The target was shikimate kinase from Eubacteriales.

Target sequence: MSNGIVVFGLNGSGKSTLGRAVANALEYKFMDIEDYVFLESEIPYTKQRSREEYLRLMQNDIREHDKFVLSAVKGDFGDEISSAYRLGVFIDVPYDIRIERVEQRMISKFGDRVKFGGDMYESEVQFLDFVKTRNVLSVEMWSETLECPIIRVDGTKEILDNVKLIEKSYLDMLACKNRVEK

Starting minibinder sequence: MEDIRRVMQELQSKYLFNDEQEYVLFSFIRKIANGEDLEDLFEENPDVFDALYDRFEDVMDVEKIEELLKQ

Modelled complex:
Amino acid sequence: MSNGIVVFGLNGSGKSTLGRAVANALEYKFMDIEDYVFLESEIPYTKQRSREEYLRLMQNDIREHDKFVLSAVKGDFGDEISSAYRLGVFIDVPYDIRIERVEQRMISKFGDRVKFGGDMYESEVQFLDFVKTRNVLSVEMWSETLECPIIRVDGTKEILDNVKLIEKSYLDMLACKNRVEK
Amino acid sequence: MEDIRRVMQELQSKYLFNDEQEYVLFSFIRKIANGEDLEDLFEENPDVFDALYDRFEDVMDVEKIEELLKQ
Repeated sequence: MSNGIVVFGLNGSGKSTLGRAVANALEYKFMDIEDYVFLESEIPYTKQRSREEYLRLMQNDIREHDKFVLSAVKGDFGDEISSAYRLGVFIDVPYDIRIERVEQRMISKFGDRVKFGGDMYESEVQFLDFVKTRNVLSVEMWSETLECPIIRVDGTKEILDNVKLIEKSYLDMLACKNRVEK
Repeated sequence: MEDIRRVMQELQSKYLFNDEQEYVLFSFIRKIANGEDLEDLFEENPDVFDALYDRFEDVMDVEKIEELLKQ
């Protein structure tokens, strides 16, 4: 039986950074959804695997590694993958901070390509507009389908503090059998 | 843009979309709002578009989206 942590939240929440740090702390396989979805391309993020294909790759990695941390906006990748989630980590970040982080990350990754006159400029404008329209309620609605416990973390706090919180919560949960309440 | 945001958020509060569906739906609404052709969107995202159409046919209707944008 596989043991997974799904670290999730809207774009700019820091889910990949936190998820990788948690995976390193637990010595778990880190799985970033973007590595499964996107193929290598001259203009990044323009070629994608089909959903059927990337789900198959994810399922294969879960079967091979057994213990994982998945980072995604939402973890709705079918029943086989969802049944492996033992803990959900919902990262909260205020809207303005989240948008600023998305903008700064794109500039950091792609530089002049995403600025006016660059070959990724129009794609960047459309992506930012998309991110600004995304509703946290859709993430919350998806998370309500989870049968595992969910903890919420403040994505504006230091990574190490959030890693400690997540690690403690996860290990306590694994050690805990249902206690009989009298 | 405010109209596009409002319509997207309304639909997202009613229906559970996956991430690819959310992006294609956003692009669909934006193109309708701006009077752009939809053909490239369909050609670039055929499987996602089919899935949206199959489950959310009333939403993937140009006239319905135009009506929502004008509210």

None of these binders was made or assayed, and all structures and effects on binding are computed predictions.

## Trial 1: F17Y/E22Q/F26Y

The starting design served as the baseline. Its loop residue F17 hydrogen-bonded through the backbone to target K74. In binder helix 2, E22 formed salt bridges with target K74 and R134, hydrogen-bonded to S138 and lay against F130, while F26 rested on target D129, F130 and T133.

With all three replaced, predicted binding was much weaker, and the variant could not be placed reliably on the target. Removing the charge of E22 from between two basic residues was a plausible cause, although the two added hydroxyls may also have contributed.

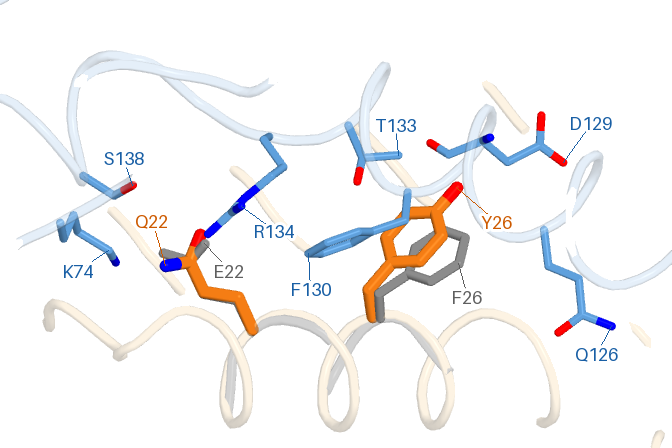
E22Q and F26Y overlaid on the baseline pose near target K74, F130 and R134, with old side chains gray, new ones orange and target residues blue. Only one of the repeated predictions is pictured each time, with dashes for its possible hydrogen bonds; the text goes by what most predictions agree on, which may be fewer bonds.

## Trial 2: N18T/Y23F

Binder N18, in the loop before helix 2, only grazed target R51, K74 and D76, and Y23 in that helix lay against target F130.

The pair greatly weakened predicted binding and left the binding mode uncertain. Both replacements were modest, and the original contacts did not explain so large a loss.

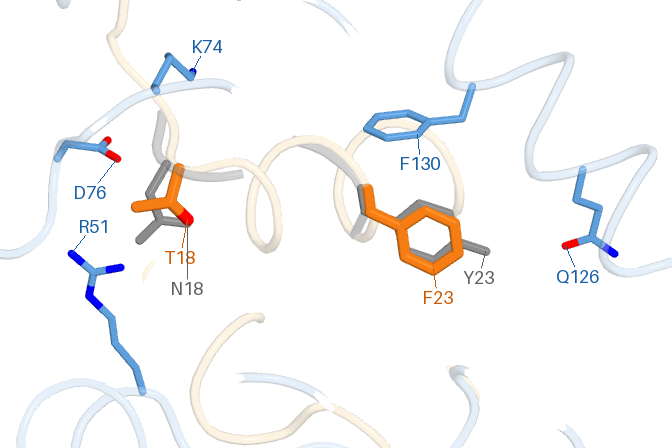
N18T and Y23F superimposed on the baseline pose, with target R51, K74, D76 and F130.

## Trial 3: D19T/E22D

Both replacements fell on acidic residues of binder helix 2 that formed salt bridges with target K74 and R134.

Predicted binding became far weaker, and no dependable complex emerged. Threonine removed one charge and aspartate held the other on a shorter side chain, which may have put the basic pair out of reach. The two effects could not be separated.

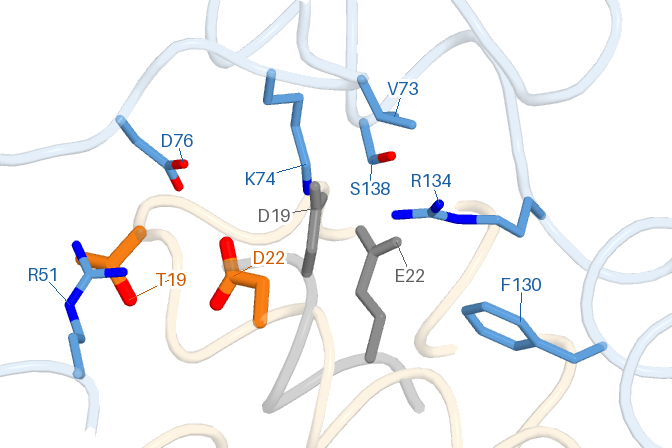
D19T and E22D overlaid on the baseline pose beside target K74, R134 and S138.

## Trial 4: Y23F/D47H

Binder Y23, the neighbor of target F130, again lost its hydroxyl. D47, in binder helix 4, had no persistent contact with the target.

This variant also had much weaker predicted binding and no well-defined position. Y23F was common to this trial and trial 2, but it was accompanied by another replacement each time, so its own effect remained unknown.

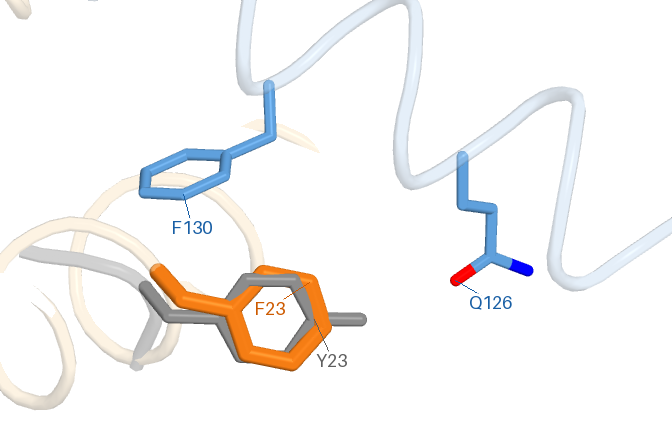
Y23F superimposed on the baseline pose near target Q126 and F130.

## Trial 5: R5E/Y23R/R30T

R5 in binder helix 1 leaned on target T133. In helix 2, Y23 met target F130 and R30 brushed target Q126.

The result was far weaker predicted binding, with no trustworthy placement. Arginine may have been a poor substitute for a ring against F130, and losing both original arginines may have made the binder less suited to the surface around the acidic target D129.

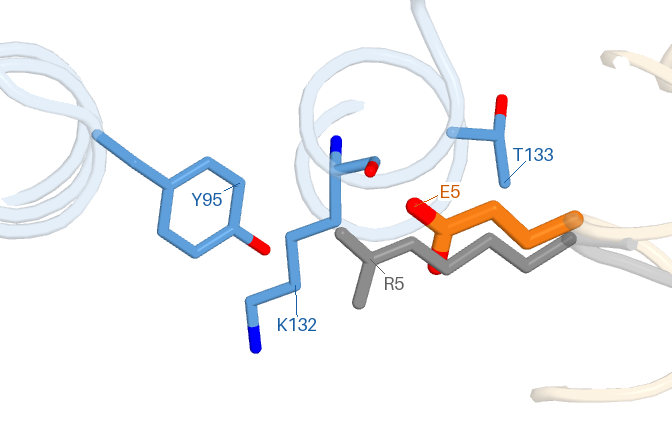
R5E overlaid on the baseline pose with target Y95, K132 and T133.

## Trial 6: R5M/Q12R

These replacements lay in binder helix 1, where R5 touched target T133 and Q12 rested against target N135.

Predicted binding was considerably weaker, and the geometry of the complex was unresolved. Q12R introduced a long, positive side chain near target R134, so repulsion or crowding was possible, though R5M could not be excluded.

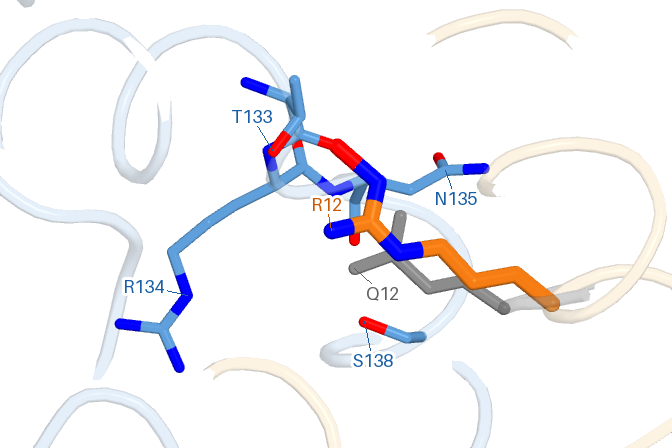
Q12R with target T133, R134, N135 and S138.

## Trial 7: R5K/L16E/D19H

Binder R5 contacted target T133, the loop residue L16 sat against target W142, and D19 paired with target K74 and R134.

Together the replacements made predicted binding much weaker, without a credible pose. L16E put a charge where leucine had covered an aromatic surface, which would generally carry a desolvation cost. The bulky histidine ring may also have fitted poorly beside the basic pair.

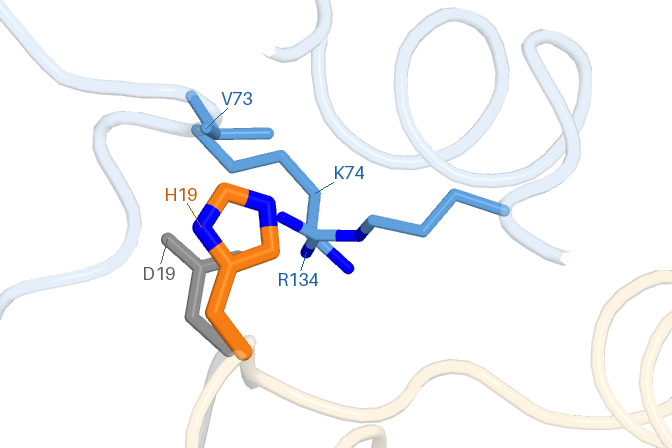
D19H superimposed on the baseline pose near target V73, K74 and R134.

## Trial 8: N18Q/R30N

Both original binder residues were peripheral, with N18 skimming target R51, K74 and D76, and R30 only just reaching target Q126.

Much weaker predicted binding followed, and the binder had no settled position. Such faint contacts did not account for the outcome.

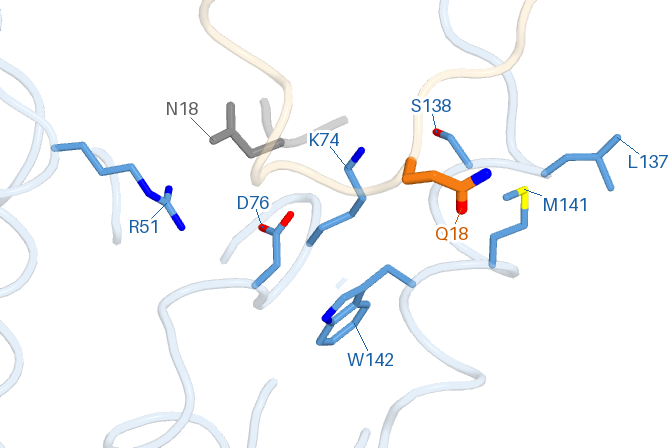
N18Q overlaid on the baseline pose among target R51, K74, D76 and W142.

## Trial 9: Q12M/N18T/R30L

Binder Q12 lay on target N135. N18 and R30 had only their marginal contacts, the former around target K74 and the latter with target Q126.

Predicted binding was again far weaker, with no reliable model of the complex. Methionine and leucine replaced polar groups beside a largely polar target surface, a possible mismatch, but no single replacement could be held responsible.

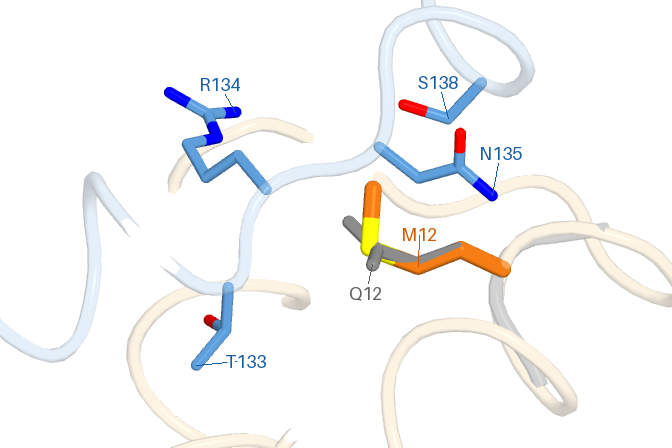
Q12M superimposed on the baseline pose beside target T133, R134, N135 and S138.

## Trial 10: K14P/E20N/F26V

K14, late in binder helix 1, grazed target M141. Binder E20 formed a salt bridge with target R51 and both hydrogen-bonded to and lay against target Y54. Binder F26 covered target D129, F130 and T133.

The combination left predicted binding much weaker and the pose in doubt. Each replacement had a plausible cost, since proline disrupts helices, asparagine cannot form a salt bridge, and valine covers less surface than phenylalanine.

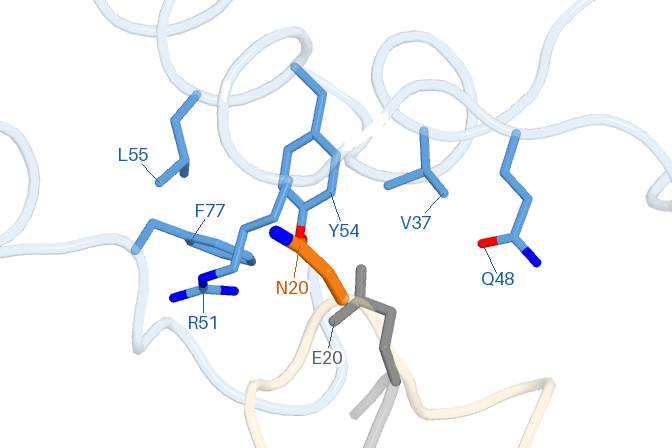
E20N overlaid on the baseline pose near target R51 and Y54.

## Trial 11: D19N/Y23F

Binder D19, which formed salt bridges with target K74 and R134, became its neutral amide. Y23, against target F130, became phenylalanine.

Predicted binding was much stronger, and this variant became the baseline. N19 hydrogen-bonded to target D76, R134 and the backbone of K74, while F23 stayed against F130. Binder helix 1 gained contacts too: R5 reached target Y95 and hydrogen-bonded to the backbone of target K132, and Q9 bonded to that of target T133.

Asparagine can both donate and accept hydrogen bonds, which probably suited a site containing the acidic D76 as well as basic residues. Because Y23F had appeared in two much weaker variants, D19N seemed the likelier source of the gain, but it was never tried alone and both may have been needed.

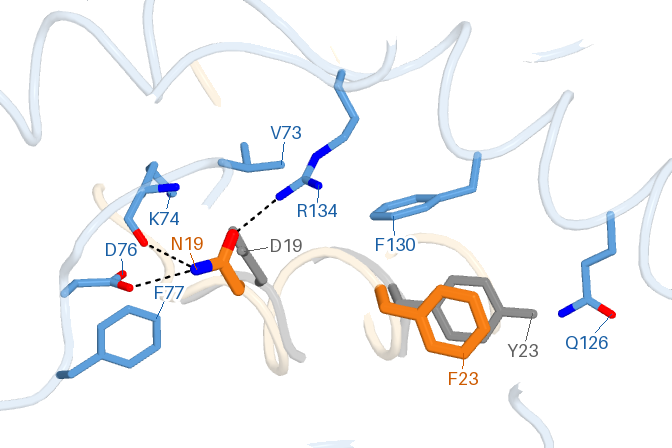
D19N and Y23F with target K74, D76, F130 and R134.

## Trial 12: I4V/N18T/R30S

All three binder residues touched the target only lightly: I4 of helix 1 at T133, N18 at R51, K74 and D76, and R30 at Q126.

Relative to the new baseline, predicted binding was far weaker. V4 and S30 made no lasting contact, and T18 grazed only target K74 and D76. Binder Q12 gained a hydrogen bond to target S138, but Q9 lost its bonds to the backbone of target T133 and R134, and E22 no longer lay against target F130. These indirect losses suggested a small shift in how the binder sat.

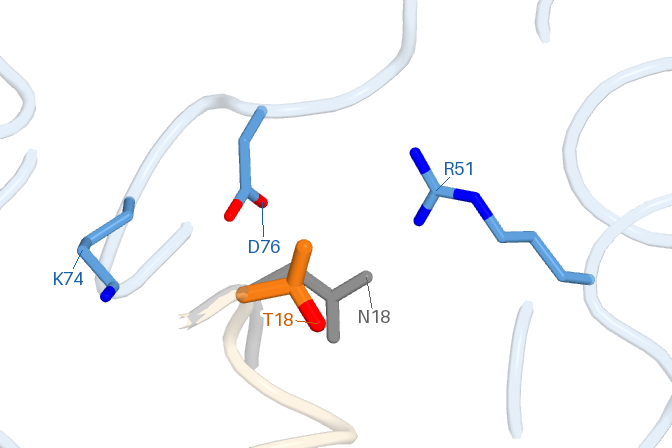
N18T near target R51, K74 and D76.

## Trial 13: F17L/S27L/A51S

Binder F17 made its backbone hydrogen bond to target K74, and S27 in helix 2 scarcely reached target Q126. A51, in binder helix 4, had no regular target contact.

The variant showed stronger predicted binding and was carried forward as the baseline. L17 kept the backbone bond, S51 remained away from the target, and L27 now rested against Q126. The larger, helix-favoring leucine at position 27 plausibly extended the contact surface, although the three replacements were not separated.

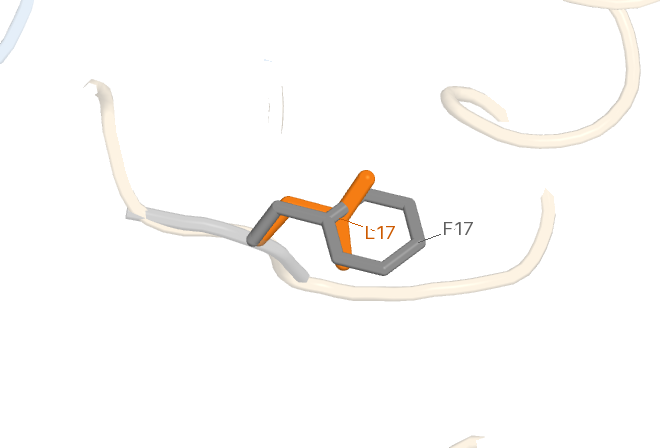
F17L, with no target residue near enough to be drawn.

## Trial 14: R5Y/R30S

In this baseline, binder R5 lay along target Y95, K132 and T133 and hydrogen-bonded to the K132 backbone. Binder R30 now pressed against target Q126 and formed a salt bridge with target D129.

Replacing both gave much weaker predicted binding, and no convincing pose remained. Serine could supply neither the reach nor the charge of R30, a likely cost, and the rigid tyrosine ring may have fitted poorly at position 5.

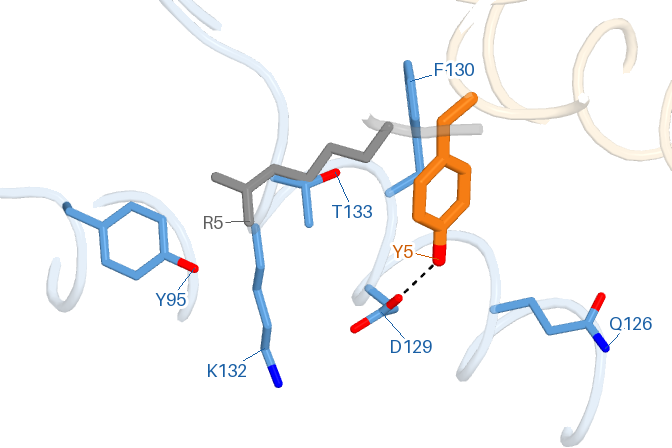
R5Y with target Y95, D129, K132 and T133.

## Trial 15: R5I/D37S

Binder R5, with its contacts to target Y95, K132 and T133, became isoleucine. D37 lay in a binder loop with no sustained target contact.

Predicted binding was essentially unchanged, and the baseline was retained. I5 still touched K132 and T133 but lost Y95 and the backbone hydrogen bond, while S37 stayed clear of the target. Nonpolar contact therefore appeared sufficient at position 5.

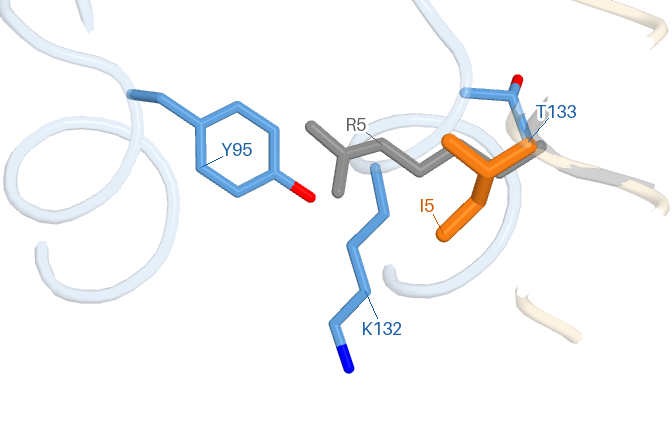
R5I beside target Y95, K132 and T133.

## Trial 16: I4V/R5I/N18T

The same replacement of binder R5 was joined by changes at I4, which brushed target T133, and N18, which skimmed target R51, K74 and D76.

There was little difference in predicted binding, so the baseline stood. I5 behaved as before, V4 still grazed T133, and T18 grazed K74 and D76. Binder N19 gained a contact with target K74. Tolerance of I4V and N18T here pointed to R30S as the main liability in trial 12, although the baseline differed and R5I was also present.

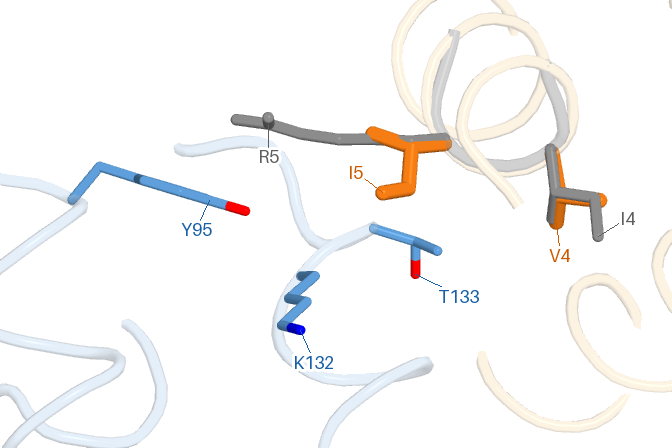
I4V and R5I near target Y95, K132 and T133.

## Trial 17: R5I/N18T/Y53R

Binder R5, lying on target Y95, K132 and T133, and the lightly engaged N18 were replaced again. Y53, in binder helix 4, made no consistent target contact.

Predicted binding stayed about level, and the baseline was kept. I5 touched target K132 and T133, T18 brushed target K74 and D76, and R53 did not engage the target. The result fitted the view that these positions allowed some variation.

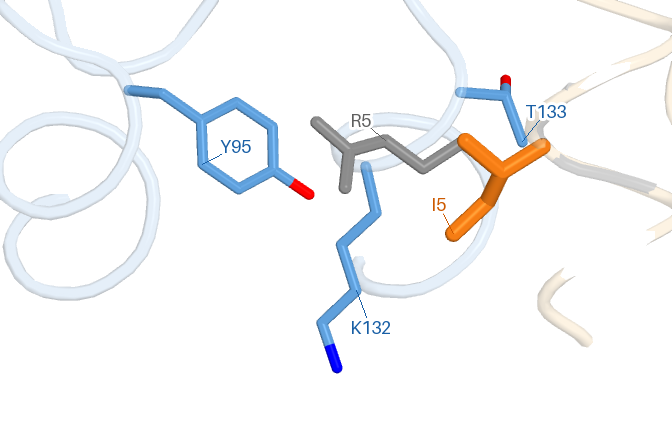
R5I with target Y95, K132 and T133.

## The final design and the target's preferences

The best design came from trial 13 and carried F17L/D19N/Y23F/S27L/A51S. Its predicted binding was much stronger than that of the starting design, and its interface was modelled with confidence.

Final sequence: MEDIRRVMQELQSKYLLNNEQEFVLFLFIRKIANGEDLEDLFEENPDVFDSLYDRFEDVMDVEKIEELLKQ

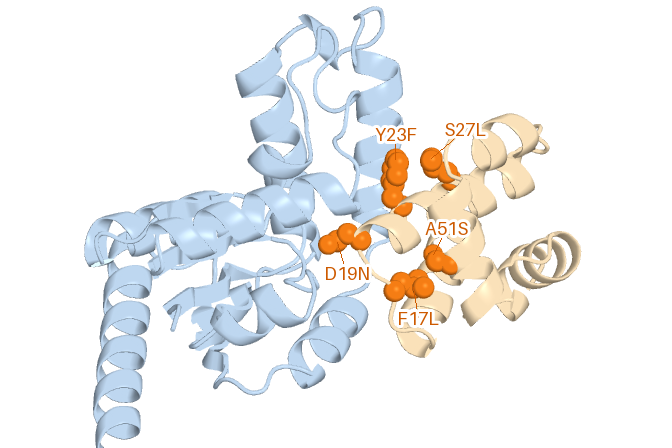
The final complex, with the target pale blue, the binder pale orange and side chains that differ from the start shown as orange spheres.

The predictions favored a mixed polar and nonpolar face on binder helix 2. Glutamates at positions 20 and 22 paired with target R51 and with target K74 and R134, respectively. Position 19 did best as a neutral asparagine, which in the final model hydrogen-bonded to target R134. Binder F23 and F26 covered target F130, L27 rested on target Q126, and the long, basic R30 reached target D129.

In binder helix 1, the amides of Q9 and Q12 hydrogen-bonded to the target backbone from T133 to N135, while M8 lay against target T133 and position 5 accepted arginine or isoleucine. In the following binder loop, the hydrophobic L16 covered target M141 and W142, and residue 17 bonded to target K74 through its backbone.

The predictions argued against shortening or neutralizing binder E20 and E22, replacing Q12 or R30, placing a charge at position 16 or 23, or reducing the size of F26. Every such change came with other replacements, so these cautions apply more firmly to the combinations tried than to any one residue.